The starting design was a 67-residue minibinder that laid two helices against a helical face of its target, the late competence development protein ComFB from Bacillota. Nothing was measured at the bench: all structures and effects on binding were computed.

Target sequence: MIKNYMEILVDEVFNELKGSNEICKDIVCKHDIKAIALNNLPPVYFKYNSTDGEKKAFLLDRQRRISVLAKVAEAADLVCSSCTKNSK

Starting design: SSRAIEFRIRFLEAIIRMLYQFIRQYKAEAASAGAAGRRKYRRDQRNVRRLARRLERRLRRLRRRAQ

Here is the predicted structure of the unmutated complex.
């Protein structure tokens, strides 16, 4: 199956955030944060014959991960101002 | 609500900690790089510091609202 590797990267970055794992238990808020972040990041698809090394290099690129983290942070600011369901 | 503000505070704290970990790792890597590599790491480090400072300002505002 063809897959947007930016989705994989956003998932990894989001799960590395300890605060998000401890506080944001609402699956709808997590979903919306990831959706908004992804809508502001370029999709990345690899051709059938792309190597595992190319895919790993994409996922491990620290500058790309920092850019993703910035988009996740911006998305979380937007979503968490409306995530009052978890505040009670 | 105070719980929503608390969540935003803890989430920002986690992000800021991760950004400073990246900065420290870039500094270590730059020490072993050639001149061109050091320039790249220095530029990338400045970009990360800029983001971290912006988020720290936001965190201070949220903390004041929580008091």
């Amino acid at each position: 199956m063809i897959k947007n590797y930016m989705e994989i990267l956003v998932d990894e970055v989001f799960n590395e955030l300890k605060g998000s794992n401890e506080i944001c238990k609402d699956i709808v808020c997590k979903h919306d944060i990831k959706a908004i972040a992804l809508n502001n990041l370029p999709p990345v698809y690899f051709k059938y014959n792309s190597t595992d090394g190319e895919k790993k290099a994409f996922l491990l690129d620290r500058q790309r991960r920092i850019s993703v983290l910035a988009k996740v942070a911006e998305a979380a600011d937007l979503v968490c101002s409306s995530c009052t369901k978890n505040s009670k | 609500s105070s719980r929503a503000i608390e969540f935003r505070i803890r989430f920002l704290e986690a992000i800021i900690r991760m950004l400073y970990q990246f900065i420290r790792q870039y500094k270590a890597e730059a020490a072993s790089a050639g001149a061109a590599g050091r320039r790249k790491y220095r530029r990338d480090q400045r970009n990360v510091r800029r983001l971290a400072r912006r988020l720290e300002r936001r965190l201070r505002r949220l903390r004041r609202r929580a008091q």

Along the binder's first helix, Phe7, Phe11, Ile15, Met18, Leu19 and Phe22 covered a largely nonpolar target surface that included Leu17, Leu69, Ala73, Ala76 and Cys80. Further along, the binder's Gln25, Tyr26 and Glu29 met target Arg62. The second helix ran beside the target from Gln63 to Asp77. Each variant was made from, and compared with, the best design so far, called the parent sequence. All edits were in the binder.

The edit p.Tyr26Pro removed a ring that lay against target Arg62 and Ile66. Predicted affinity was about the same. The variant could not be placed reliably on the target, so it was unclear how proline, which usually strains a helix, was accommodated.

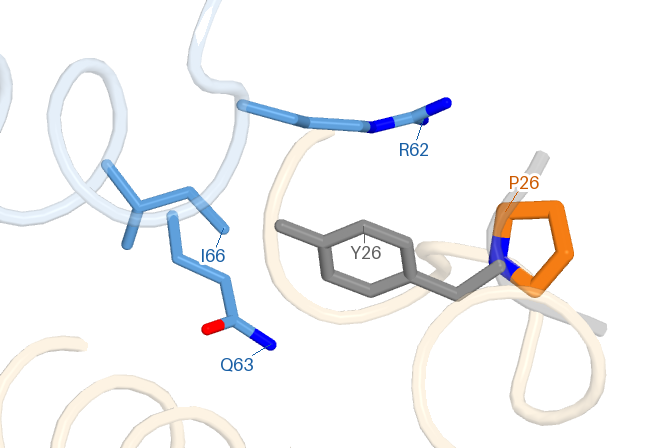
The p.Tyr26Pro site, with the old side chain in gray, the new one in orange, and target Arg62, Gln63 and Ile66 in blue. Only one of the repeated predictions is pictured each time, with dashes for its possible hydrogen bonds; the description keeps to bonds found in a majority of the models.

With p.Phe7Ala, a ring resting on target Cys80 was cut back to a methyl group. Computed binding hardly moved. The binder shifted and Ala7 only grazed target Glu22 and Ile23, suggesting that the ring's contact was dispensable.

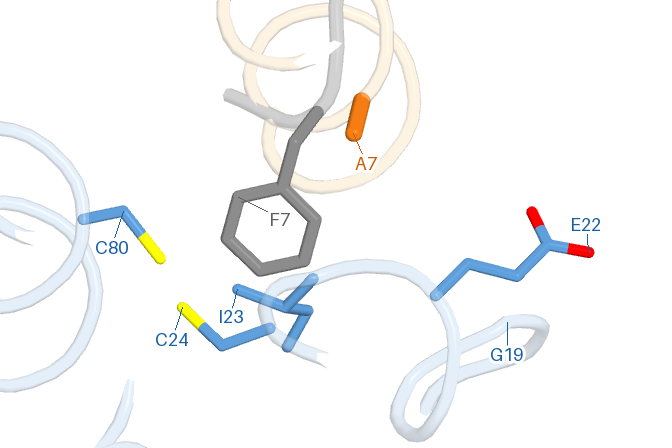
The p.Phe7Ala site with target Glu22, Ile23 and Cys80.

One helical turn along, p.Phe11Thr replaced the ring that contacted target Ala76. The variant came out level in the prediction. Thr11 sat against target Ile23 and Cys80, which may have compensated for the lost contact.

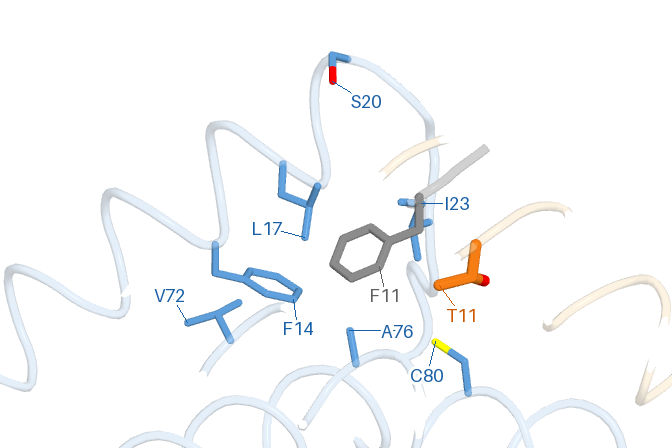
The p.Phe11Thr site with target Ile23, Ala76 and Cys80.

The variant p.Met18Phe/p.Arg54Lys changed a methionine touching target Glu16, Leu17 and Leu69, and a second-helix arginine salt-bridged to target Glu74. It was neither a better nor a poorer predicted binder. Phe18 kept those neighbors and added target Ser20, while Lys54 retained the bridge, so both probably filled their predecessors' roles.

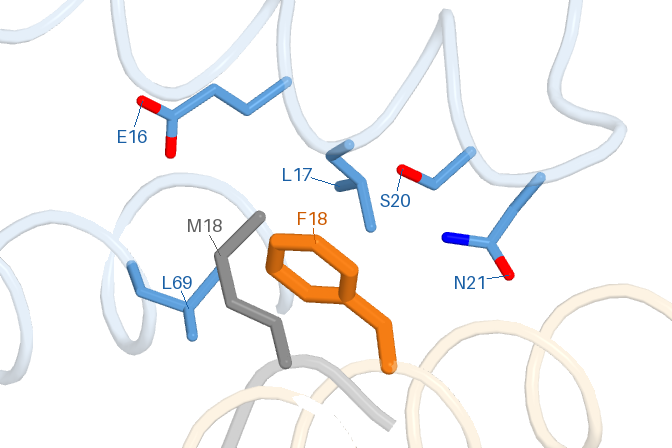
The p.Met18Phe site with target Glu16, Leu17, Ser20 and Leu69.

In p.Arg8Phe/p.Ile15Tyr, aromatic rings replaced an arginine that brushed target Cys80 and an isoleucine seated on target Leu17 and Ala73. Predicted affinity was lower, and the edits were dropped. No dependable placement emerged. Tyrosine may have been too bulky or polar for the isoleucine's site, but neither edit was tested alone.

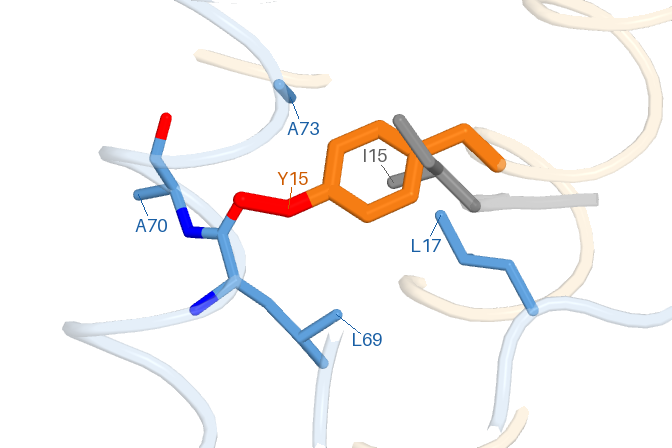
The p.Ile15Tyr site with target Leu17, Leu69, Ala70 and Ala73.

The edit p.Tyr26Asp put a short acid in place of the ring on target Arg62 and Ile66. It was expected to leave affinity essentially unchanged. Asp26 formed a salt bridge with target Arg62 but did not reach Ile66. Elsewhere, binder Arg8 gained a hydrogen bond to the backbone of target Cys80, and binder Phe11 met target Ile33. These gains may have merely balanced the lost packing.

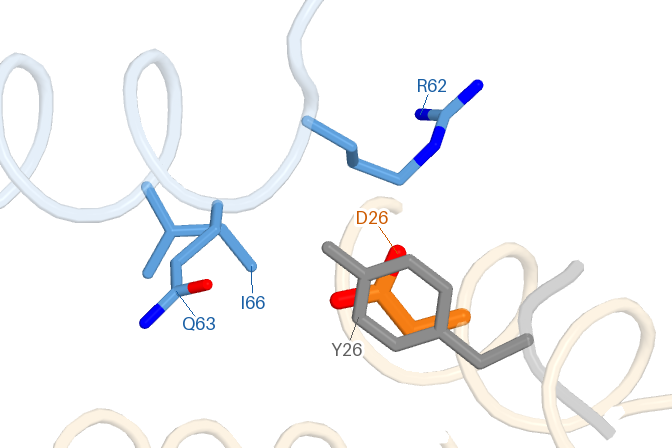
The p.Tyr26Asp site with target Arg62, Gln63 and Ile66.

At the adjacent position, p.Gln25Ser shortened a side chain that leaned on target Arg62. Computed binding held steady. Ser25 scarcely reached the arginine, implying that the neutral glutamine had contributed little.

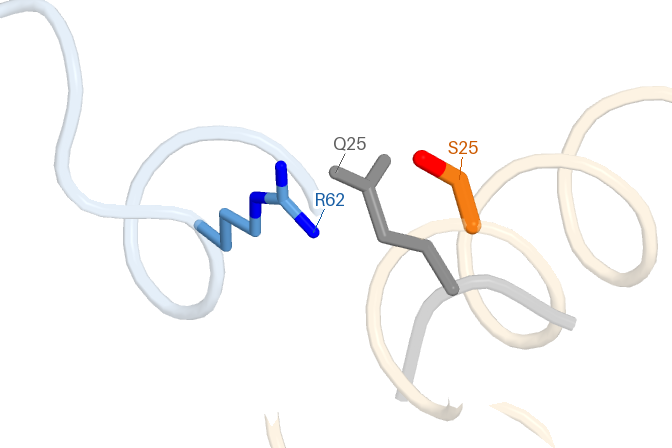
The p.Gln25Ser site with target Arg62.

The pair p.Phe7Asp/p.Arg58Val removed both the ring on target Cys80 and a second-helix arginine salt-bridged to target Asp77. The variant roughly tied with the parent sequence in the prediction. Its position on the target was too uncertain for contacts to explain why.

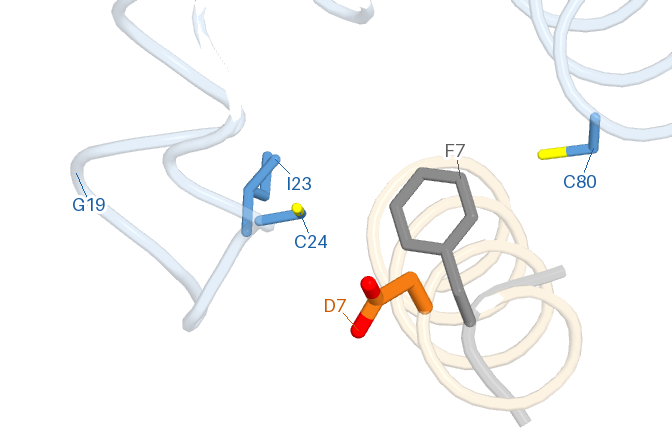
The p.Phe7Asp site with target Ile23, Cys24 and Cys80.

With p.Phe7Trp, the ring beside target Cys80 was enlarged. Predicted affinity stayed much as it was. Trp7 made only glancing contact with target Glu22 and Asn86, so its extra surface apparently found no snug site.

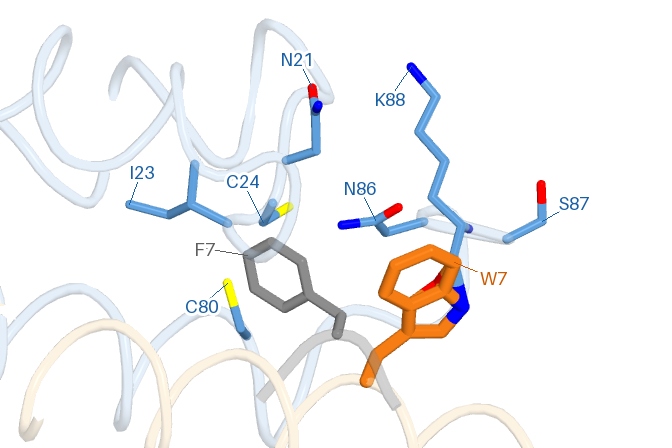
The p.Phe7Trp site with target Ile23, Cys80 and Asn86.

The variant p.Phe7Arg/p.Arg17His exchanged the same ring on target Cys80 for a positive charge, and altered a first-helix arginine that had no persistent target contact. It was a comparable predicted binder. Its placement was unreliable, leaving the new contacts unknown.

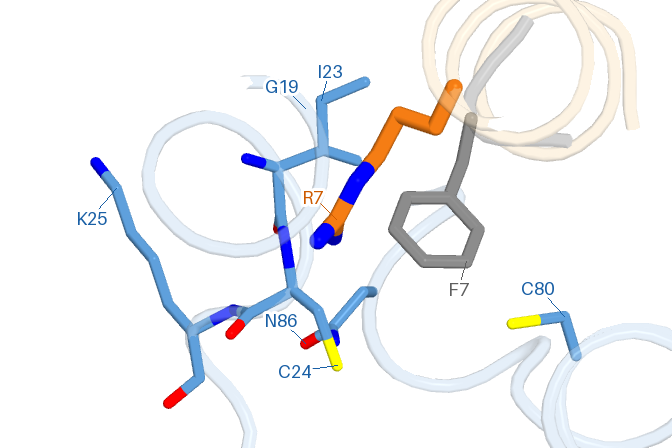
The p.Phe7Arg site, with the variant overlaid on the parent sequence's pose, beside target Ile23, Lys25 and Cys80.

In p.Ala4Arg/p.Phe11Asn, the residues replaced were an alanine that skimmed target Ser87 and the ring on target Ala76. Computed binding went neither up nor down appreciably. The binder repositioned, with Arg4 lying against target Thr84 and hydrogen-bonding to its backbone, and Asn11 meeting target Glu22 and Ile23. Binder Ile15, Lys40 and Leu51 picked up target Ile23, Gln63 and Glu74, respectively. One arrangement seemed to have been traded for another of similar worth.

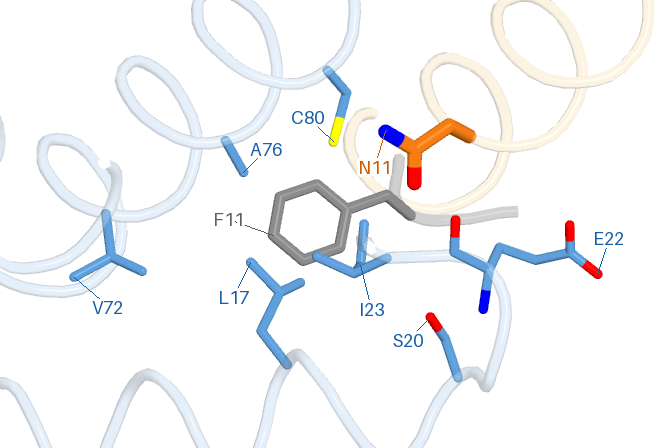
The p.Phe11Asn site with target Glu22, Ile23 and Ala76.

The edit p.Arg58His took away the arginine that lay against target Asp77 and paired with its charge. Little effect on affinity was predicted. The binder moved and His58 found no lasting partner, which suggested that this salt bridge was not essential.

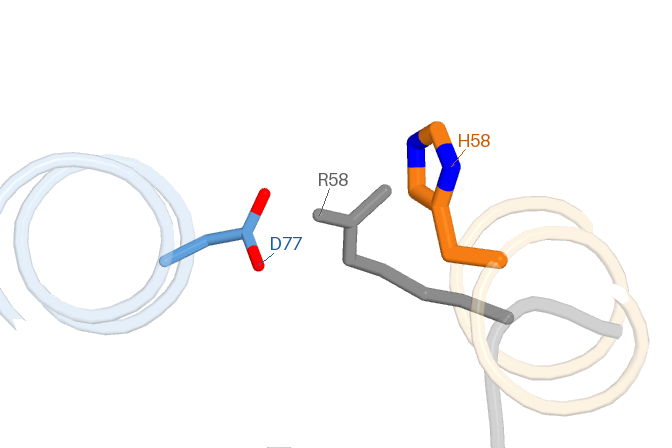
The p.Arg58His site with target Asp77.

With p.Tyr26Phe, the ring on target Arg62 and Ile66 lost only its hydroxyl. The prediction placed this variant alongside the parent sequence, which was still the starting design. The complex was too uncertain to offer a structural reason.

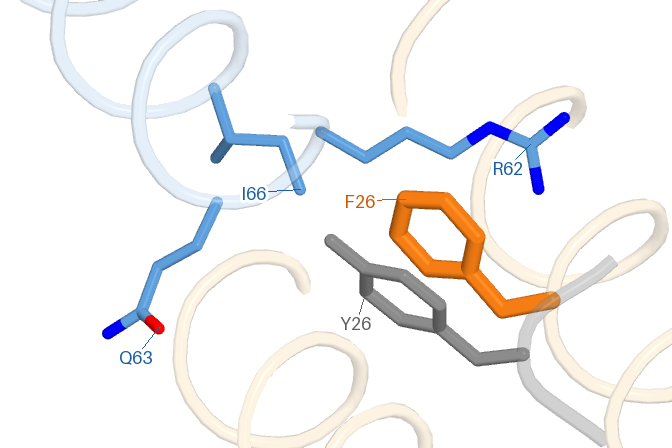
The p.Tyr26Phe site with target Arg62, Gln63 and Ile66.

The edit p.Gln25Glu turned the amide resting on target Arg62 into a carboxylate of nearly the same shape. Predicted affinity was far higher, and this variant became the parent sequence. Glu25 formed a salt bridge with target Arg62, already the partner of binder Glu29. Binder Phe11 also gained target Phe14 and Val72, and binder Leu19 reached target Ile66, although binder Arg54 lost its bridge to target Glu74. Because glutamine and serine had performed alike here, the negative charge was the likely cause, perhaps by anchoring the first helix so that its nonpolar face sat more closely.

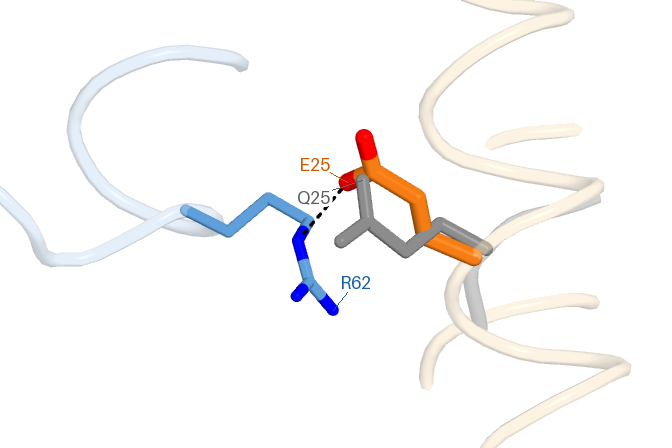
The p.Gln25Glu site with target Arg62.

On the Glu25 background, p.Arg3Tyr changed a residue near the binder's N-terminus that made no consistent contact with the target. Computed binding was about the same, and the edit was not kept. Tyr3 also found no stable partner, probably because the position lay outside the interface.

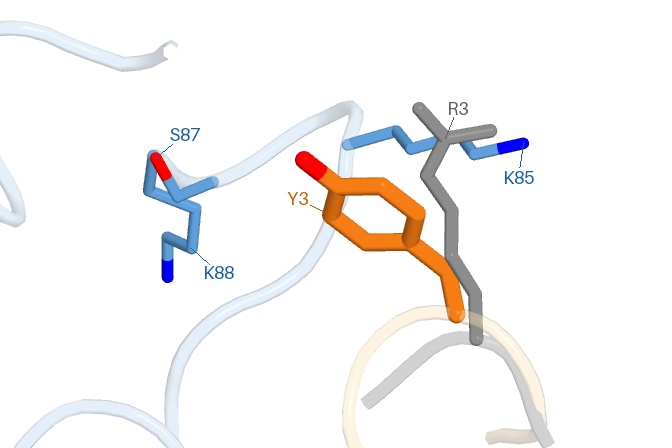
The p.Arg3Tyr site with target Lys85, Ser87 and Lys88.

The variant p.Arg10Asp/p.Asp44Arg reversed the charges of a first-helix arginine, which touched target Ile23 in the parent sequence, and a second-helix aspartate against target Gln63. It came out ahead in the prediction, and both edits were kept. Asp10 had no sustained target contact, while Arg44 stayed against target Gln63. Binder Tyr26 regained the contact with target Ile66 seen in the starting design. The longer arginine may have suited target Gln63, or the redistributed charge may have helped more broadly. The contacts did not settle this, and neither edit could be credited alone.

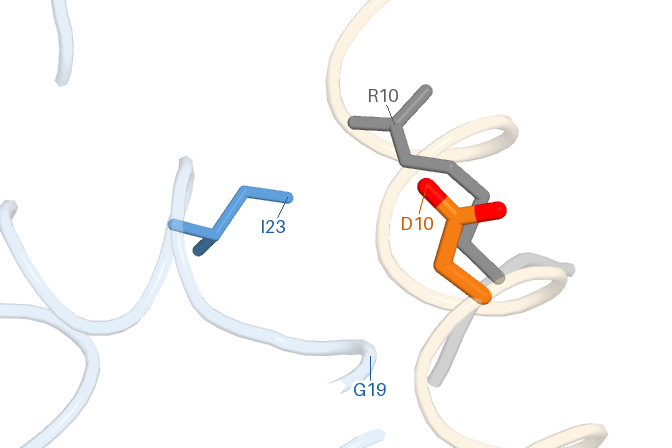
The p.Arg10Asp site with target Gly19 and Ile23.

The best design overall therefore carried p.Arg10Asp/p.Gln25Glu/p.Asp44Arg. It was a far better predicted binder than the starting design, and its interface was modelled with confidence.

Final design: SSRAIEFRIDFLEAIIRMLYQFIREYKAEAASAGAAGRRKYRRRQRNVRRLARRLERRLRRLRRRAQ

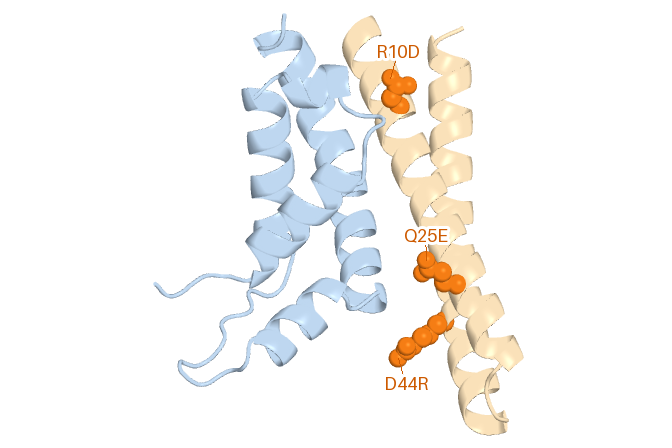
The final complex, with the target in pale blue, the binder in pale orange, and the edited side chains Asp10, Glu25 and Arg44 as orange spheres.

Above all, the predictions favored a glutamate at binder position 25, joining Glu29 in salt bridges to target Arg62. Placement mattered, since an aspartate at position 26 bridged to the same arginine without a net gain. Asp10 and Arg44 were favored as a pair.

The rest of the modelled interface was mostly nonpolar. Binder Phe11, Ile15, Met18, Leu19 and Phe22 covered the target patch formed by Phe14, Leu17, Ile66, Leu69, Val72, Ala73 and Ala76. From the second helix, Val48, Leu51 and Leu55 met target Ile66, Ala70 and Ala73. At the edges, binder Tyr26 hydrogen-bonded to target Gln63, and binder Arg8 and Arg58 paired with target Asp77. Not every contact demanded a particular side chain: positions 7, 11, 26 and 58 accepted very different residues in the starting design, while positions 19, 22, 29, 48, 51 and 55 were never varied.

The combination to avoid was Phe8 with Tyr15, the only one expected to reduce affinity. The predictions instead favored keeping arginine at position 8 and a compact aliphatic residue at position 15, with a hydrophobic helical face on the target's nonpolar patch and glutamates reaching target Arg62.